The target is an AMP-binding enzyme C-terminal domain-containing protein from Actinomyces.

Target sequence: MQWIRRRDSLVKVRGHRISTLEVRFAVEACPEVIGCVIDVVGAEVDAAEMVAYIAVVDGFNDLGSIQSFVSSELPEYMLPDRWVIVDDFPLNSNGKYDLRLLRSF

Starting nanobody (the binder), numbered sequentially along the chain: QVQLQESGGGSVQAGGSLRLSCVASGSSTIMAIMDWYRQAPGKQRELVAGITSGGRTNYGDFVKGRFTISRDNAKNTVYLQMDSLKPEDTAVYYCAALEELPLGFSRIYWGHGTQVTVSS

The predicted pose of the binder on its target:
């Protein structure tokens, strides 16, 4: 048996196995998106929801273009359920995005 | 653009009290959530208290009934009453707010922070 080490964040949302890394890349491909964190909440109670936390260029307000771009890049079951715009991504002591802080909303 | 401005910080002796205020300006929309966070030097920022526009509250475990969050929706203002202060409460306190936007979007805003210093 081969030792398997996973590098992408595979999650289960509504019966689909989804790579959050693939979702993140699609969102970050949108020209006005300058940062993205993908989170899945509620998986343990069979009500999993995918949340995209995004940073956008200053003054950008065409939210529909982000959704349209991402839906052209991903199948429907991979689309985030909620979108949260964040002025600054909080970092933990390791210099990584602090999901704990983002989730507190 | 929404901007958050904290006030009411300062220095106080252990056992004392302070009241923090934070005003959200630049929008007539009521913020769906308003929170207080704190960050001591060398520590990660942590939730102190949060309150929804409907008045539902939550508190960090370390609060243990010493702090009370409230809000005035008409003024887009959140308050933190801090009683029985301890030296370990010394930190910069940040206001944060969540605004709901069209198309299922929301936006998080952060204030600049106000210093609270509690001396023994």
């Amino acid at each position: 048996m081969q030792w398997i080490r996973r590098r992408d964040s595979l999650v289960k949302v509504r019966g689909h196995r989804i790579s959050t890394l693939e979702v993140r890349f699609a969102v970050e491909a949108c020209p006005e998106v300058i940062g993205c964190v993908i989170d899945v909440v509620g998986a343990e109670v069979d009500a999993a929801e995918m949340v995209a936390y995004i940073a956008v260029v200053d003054g950008f307000n065409d939210l529909g273009s982000i959704q349209s771009f991402v839906s052209s890049e991903l199948p429907e079951y991979m689309l985030p359920d909620r979108w949260v715009i964040v002025d600054d991504f909080p970092l933990n002591s390791n210099g990584k995005y602090d999901l704990r802080l983002l989730r507190s909303f | 653009q929404v901007q958050l401005q904290e006030s009411g910080g300062g220095s106080v002796q252990a056992g004392g009290s302070l009241r923090l205020s934070c005003v959200a300006s630049g929008s007539s929309t009521i913020m769906a959530i308003m929170d207080w966070y704190r960050q001591a030097p060398g520590k990660q920022r942590e939730l102190v208290a949060g309150i929804t526009s409907g008045g539902r509250t939550n508190y960090g475990d370390f609060v243990k009934g010493r702090f009370t969050i409230s809000r005035d929706n008409a003024k887009n203002t959140v308050y933190l009453q801090m009683d029985s202060l301890k030296p370990e409460d010394t930190a910069v306190y940040y206001c944060a707010a969540l605004e709901e936007l069209p198309l299922g979007f929301s936006r998080i805003y952060w204030g600049h922070g106000t210093q609270v210093t509690v001396s023994s």

All structures here are modeled, and the effects on binding are estimates that no experiment has tested.

## Variant S106T

The binder's S106, in CDR3, forms backbone hydrogen bonds with W83 and I85 on a target strand. Is the S106T variant predicted to gain or lose affinity compared with the starting design?

It is predicted to lose affinity. T106 keeps the strand pairing, but the binder's L103 loses its backbone hydrogen bond to target Q67. Threonine's extra methyl group may nudge the loop out of position. The starting design remains the current lead.

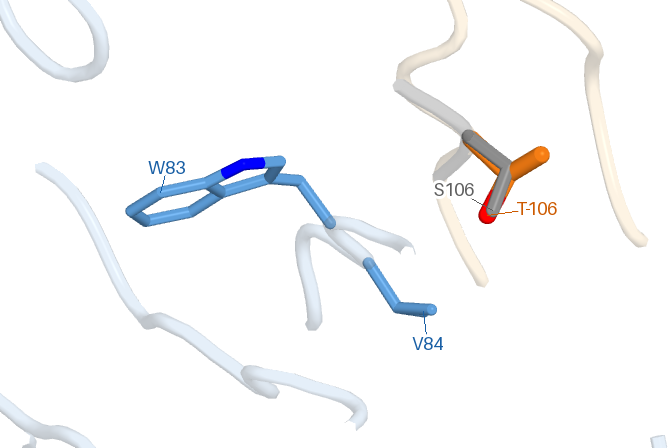
S106T beside target W83 and V84, with the old side chain gray, the new one orange and target residues blue. Throughout, dashed lines are the polar contacts of just the one model drawn; only those that persist from model to model count as bonds in the text.

## Variant G104L

The binder's G104, in CDR3, only grazes target W83. If the G104L variant were made, would it be expected to lose grip?

No, its predicted grip stays about the same. L104 packs against target R82 and forms a backbone hydrogen bond with W83. There is evidently room for a side chain, though these contacts bring no clear gain, and the mutation is not kept.

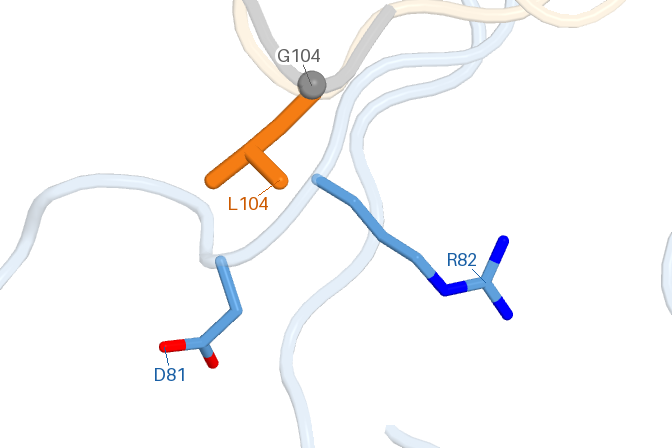
G104L beside target D81 and R82.

## Variant Y109L

The binder's Y109, in CDR3, makes marginal contact with target D87. What is the predicted binding consequence of Y109L?

None. L109 has no stable contact with the target, and the binder's Q44 loses its hydrogen bond to target R100. Neither the aromatic ring nor that bond appears essential. The current lead is unchanged.

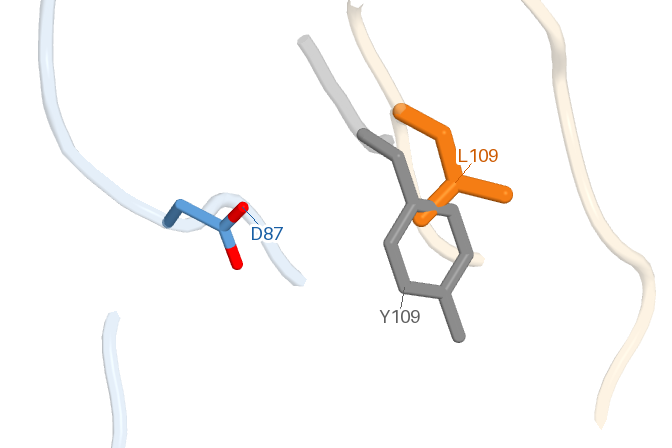
Y109L beside target D87.

## Variant P102D

The binder's P102, in CDR3, brushes L63 on a target helix. What is the modeled effect of P102D on binding?

Neutral. D102 touches target L63 just as lightly. The position probably sits at the rim of the interface, where a charge can stay in water. Proline is retained.

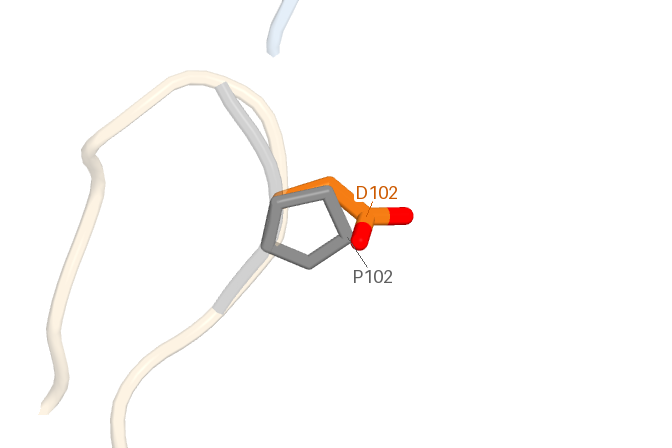
P102D, with no target residue close enough to draw.

## Variant G104I

The binder's G104 lies next to the target strand, in faint contact with W83. Before G104I goes on an order sheet, is it predicted to hurt binding?

Yes, predicted binding suffers badly. The variant yields no reliable bound structure and is discarded. Since leucine fits, size alone is an unlikely cause. Isoleucine branches right beside the backbone, which may obstruct the shape this loop needs.

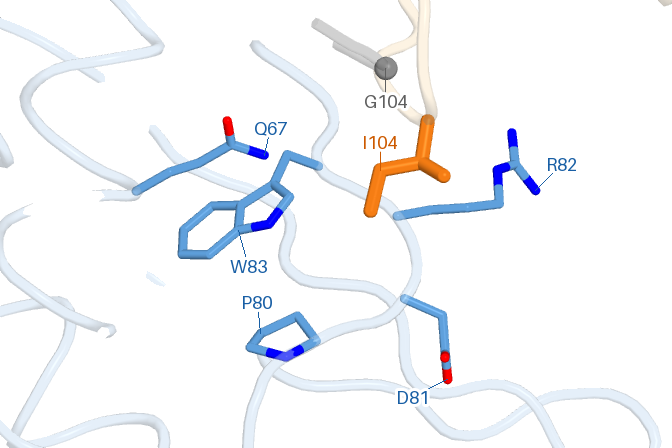
G104I with target Q67, P80, D81, R82 and W83.

## Variant T29S

The binder's T29, in CDR1, has no lasting contact with the target. Is T29S predicted to be harmful or helpful?

Neither, apparently. S29 also stays off the target, as might be expected of a small change outside the interface. The backbone hydrogen bond from binder R45 to target R100 disappears at no evident cost. The current lead stands.

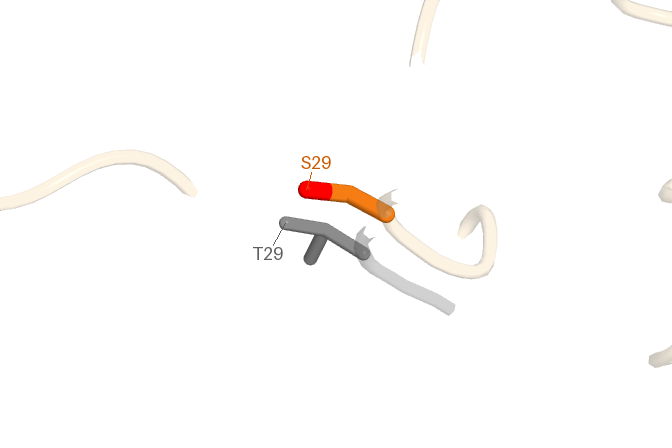
T29S, with no target residue within drawing range.

## Variant Y109H

The binder's Y109 sits just within reach of target D87. Does the Y109H variant gain or lose predicted affinity compared with the current lead?

Neither; predicted affinity is roughly conserved. H109 also only skims target D87, and binder R45 loses its backbone hydrogen bond to target R100. As with leucine, the side chain here seems to matter little. Tyrosine stays.

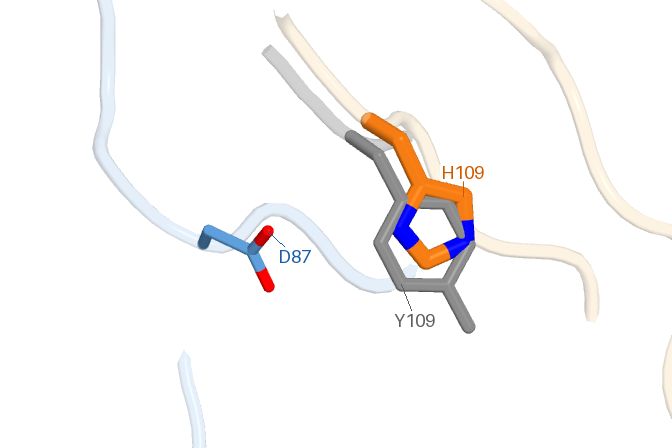
Y109H beside target D87.

## Variant R107S

The binder's R107, in CDR3, packs against target I85 and forms a salt bridge with D87. Would an R107S variant be expected to lose grip?

Yes, its predicted grip loosens sharply. The model cannot place it on the target with confidence. Serine is too short to cover I85 and has no charge to pair with D87, so either loss, or both, could be responsible. Arginine is retained.

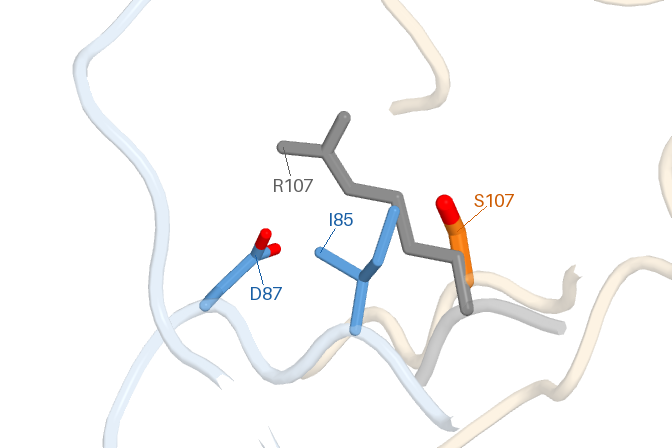
R107S laid onto the current lead's pose, with target I85 and D87.

## Variant L98R

The binder's L98, in CDR3, packs against F105, the last residue of the target chain. What verdict describes the predicted binding consequence of L98R?

Decline. The drop is large, and no dependable binding arrangement emerges. A long, positively charged side chain may be unwelcome between the hydrophobic target F105 and the nearby target R82. The mutation is dropped.

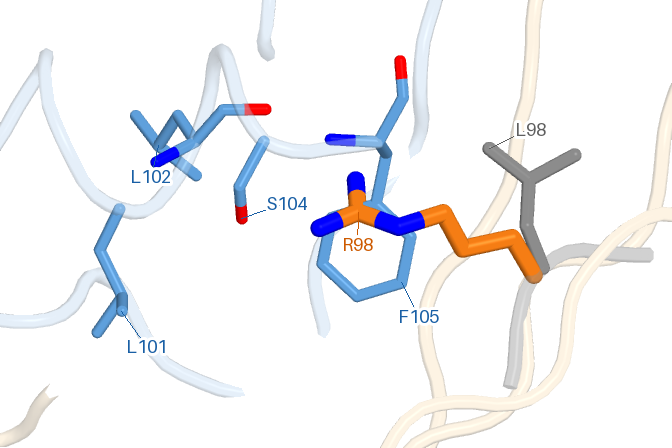
L98R laid onto the current lead's pose, with target L101, L102, S104 and F105.

## Variant L103P

The binder's L103, in CDR3, packs against target L63 and forms a backbone hydrogen bond with Q67. What is the computed effect of L103P on binding?

Neutral. P103 gives up those interactions and merely brushes target Q67, while binder G104 gains a backbone hydrogen bond with target W83. The added strand pairing may offset the lost helix contacts. The current lead keeps its leucine.

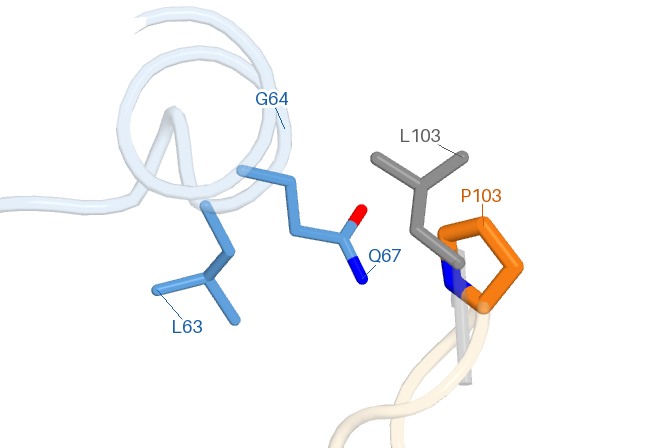
L103P beside target L63, G64 and Q67.

## Variant I33F

The binder's I33, in CDR1, rests against target F105. Is I33F expected to hurt binding?

No, it is predicted to be essentially neutral. F33 makes no stable target contact, so the ring does not stack on target F105. Packing from this position seems dispensable, perhaps because other binder residues also surround that phenylalanine. The mutation is not carried forward.

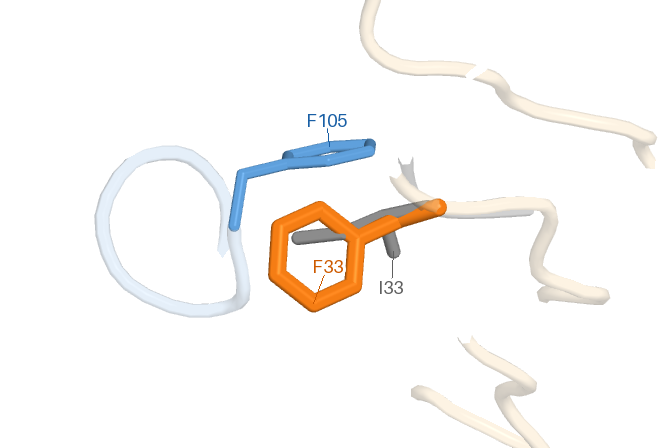
I33F with target F105.

## Variant Y109P

The binder's Y109 lightly touches target D87 and directly follows binder I108, whose backbone pairs with target I85. Is Y109P harmful or helpful in the model?

Very harmful, apparently. No trustworthy complex is predicted, and tyrosine stays. Leucine and histidine are tolerated, so the likely problem is the backbone. Proline restricts its angles and removes its amide hydrogen, which could distort the adjoining strand pairing.

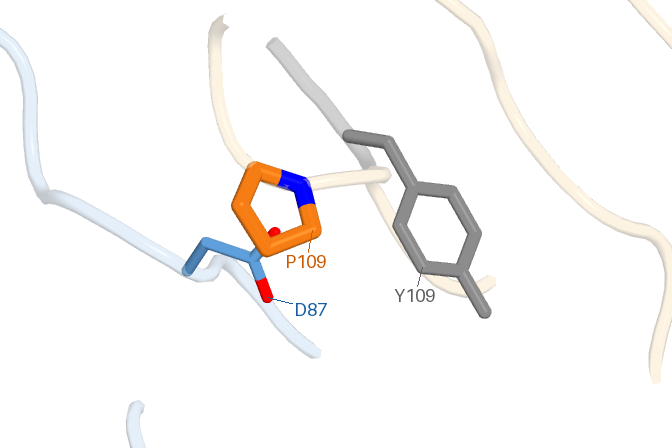
Y109P laid onto the current lead's pose, with target D87.

## Variant L98M

The binder's L98 makes hydrophobic contact with target F105. Does the L98M variant gain or lose predicted affinity?

Neither; predicted affinity holds about steady. M98 packs against the same target ring. Methionine is uncharged and similar to leucine in size, so it plausibly does the same job. The starting design is still the current lead.

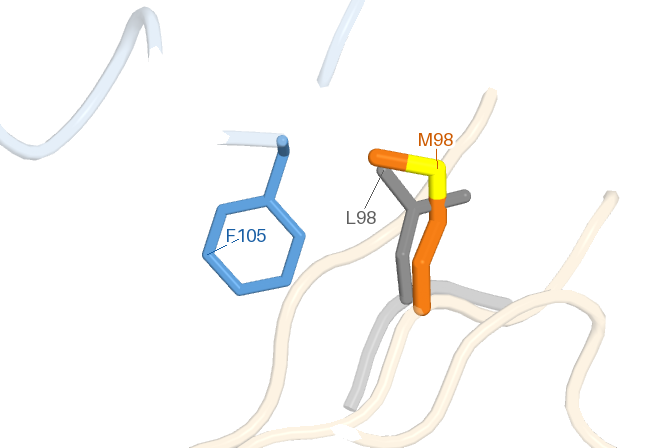
L98M beside target F105.

## Variant G104R

The binder's G104 has no side chain and scarcely reaches target W83. If the G104R variant were made, would its modeled grip loosen?

No, its grip is predicted to tighten. R104 packs against target R82 and forms a backbone hydrogen bond with W83. Leucine makes these contacts too, so they do not explain the gain by themselves. Arginine's reach and positive charge may suit the acidic target residues nearby, E49 and D81. This variant becomes the current lead.

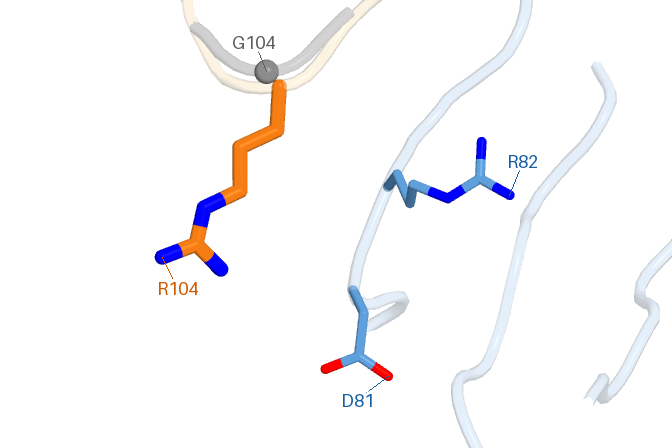
G104R beside target D81 and R82.

## Variant M31F

The binder's M31, in CDR1, makes no consistent target contact. What binding consequence is predicted for adding M31F to the current lead?

Decline. F31 does not engage the target either, so the contacts leave this unexplained. The bulkier ring might disturb the binder's own loop packing. The current lead carries only G104R.

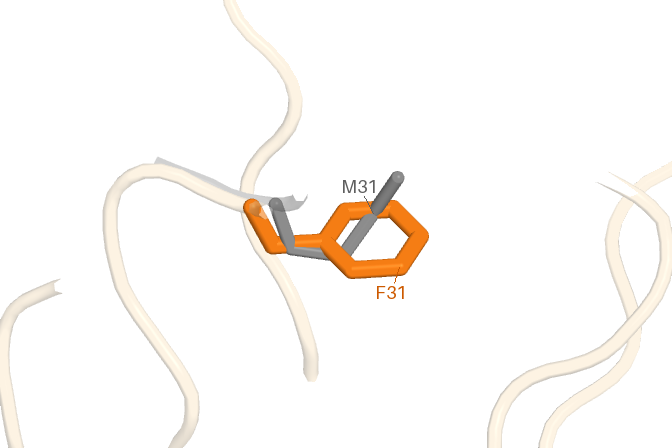
M31F, with no target residue near enough to show.

## Variant L98E

In the current lead, the binder's L98 still lies against target F105. What is the predicted effect of L98E on binding?

Positive. E98 leaves target F105 and lightly touches R82 and V84, and the surrounding contacts rearrange. Binder I33 regains packing on target F105, binder D35 hydrogen-bonds to target S104, and binder Q44 packs against target N92. Meanwhile, binder Y37 loses its hydrogen bond to target S104 and its packing on target F105, and binder R45 loses its backbone bond to target R100.

A negative charge may suit the neighborhood of target R82. That would fit the poor result with arginine and the neutral one with methionine, although those variants lack G104R and E98 shows no salt bridge. L98E joins G104R in the current lead.

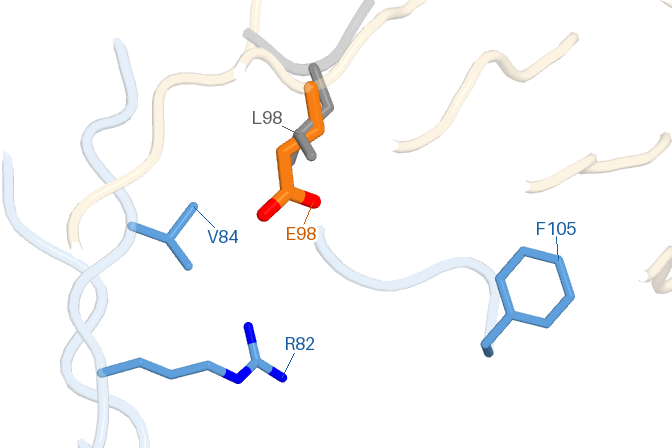
L98E with target R82, V84 and F105.

## Variant T57W

The binder's T57, in CDR2, is in slight contact with target F105. Before ordering T57W, should one expect it to hurt binding?

Yes, predicted binding suffers. W57 still only grazes target F105, while binder R56 loses its packing on that residue and binder R104 loses its packing on target R82. The large ring may shift the binder without adding useful contact. The mutation is not kept.

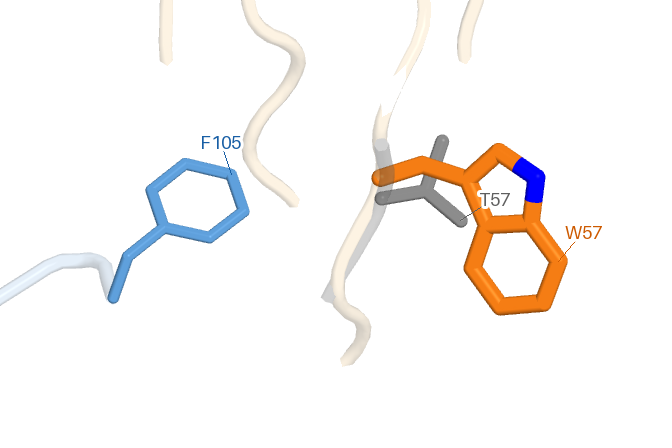
T57W with target F105.

## What this target wants from a binder

The best design overall carries L98E and G104R. It is predicted to bind far better than the starting design, and its modeled interface is moderately confident.

Final sequence: QVQLQESGGGSVQAGGSLRLSCVASGSSTIMAIMDWYRQAPGKQRELVAGITSGGRTNYGDFVKGRFTISRDNAKNTVYLQMDSLKPEDTAVYYCAAEEELPLRFSRIYWGHGTQVTVSS

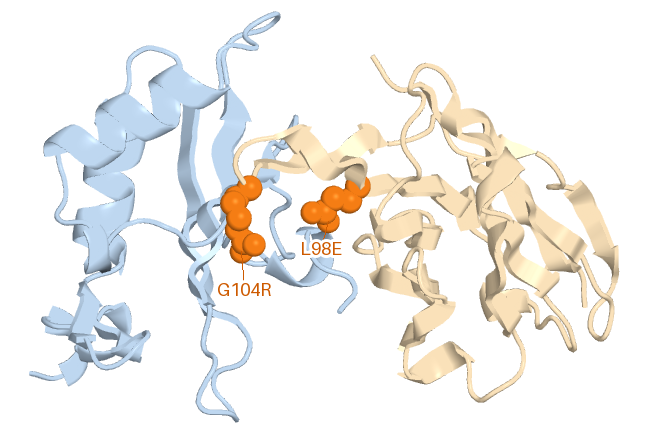
The final complex, with the target pale blue, the binder pale orange and the side chains that differ from the start as orange spheres.

The predictions favor a CDR3 that runs alongside the target strand, with binder R104, S106 and I108 pairing through their backbones with target W83 and I85. Hydrophobic side chains flank this pairing: binder F105 lies against target L63, I66, Q67, W83 and I85, and binder I108 covers target V84 and V86. Neither is mutated here, so their importance is inferred from contacts. The target's own F105 is enclosed by binder I33, T52, R56 and N58, while framework Y37 and R45 pack against target L101.

The models also favor well-placed charges on the binder. Arginine at 107 pairs with target D87. Arginine at 104 forms a salt bridge with target E49 in the final design and hydrogen-bonds to the backbone of target D81. Glutamate is preferred at 98, near target R82.

Binder positions 29, 33, 102 and 103 tolerate the mutations tried without predicted gain, as does 109 apart from proline. The predictions argue most strongly against isoleucine at 104, serine at 107, arginine at 98 and proline at 109. They also disfavor threonine at 106 and bulky aromatic rings at 31 and 57.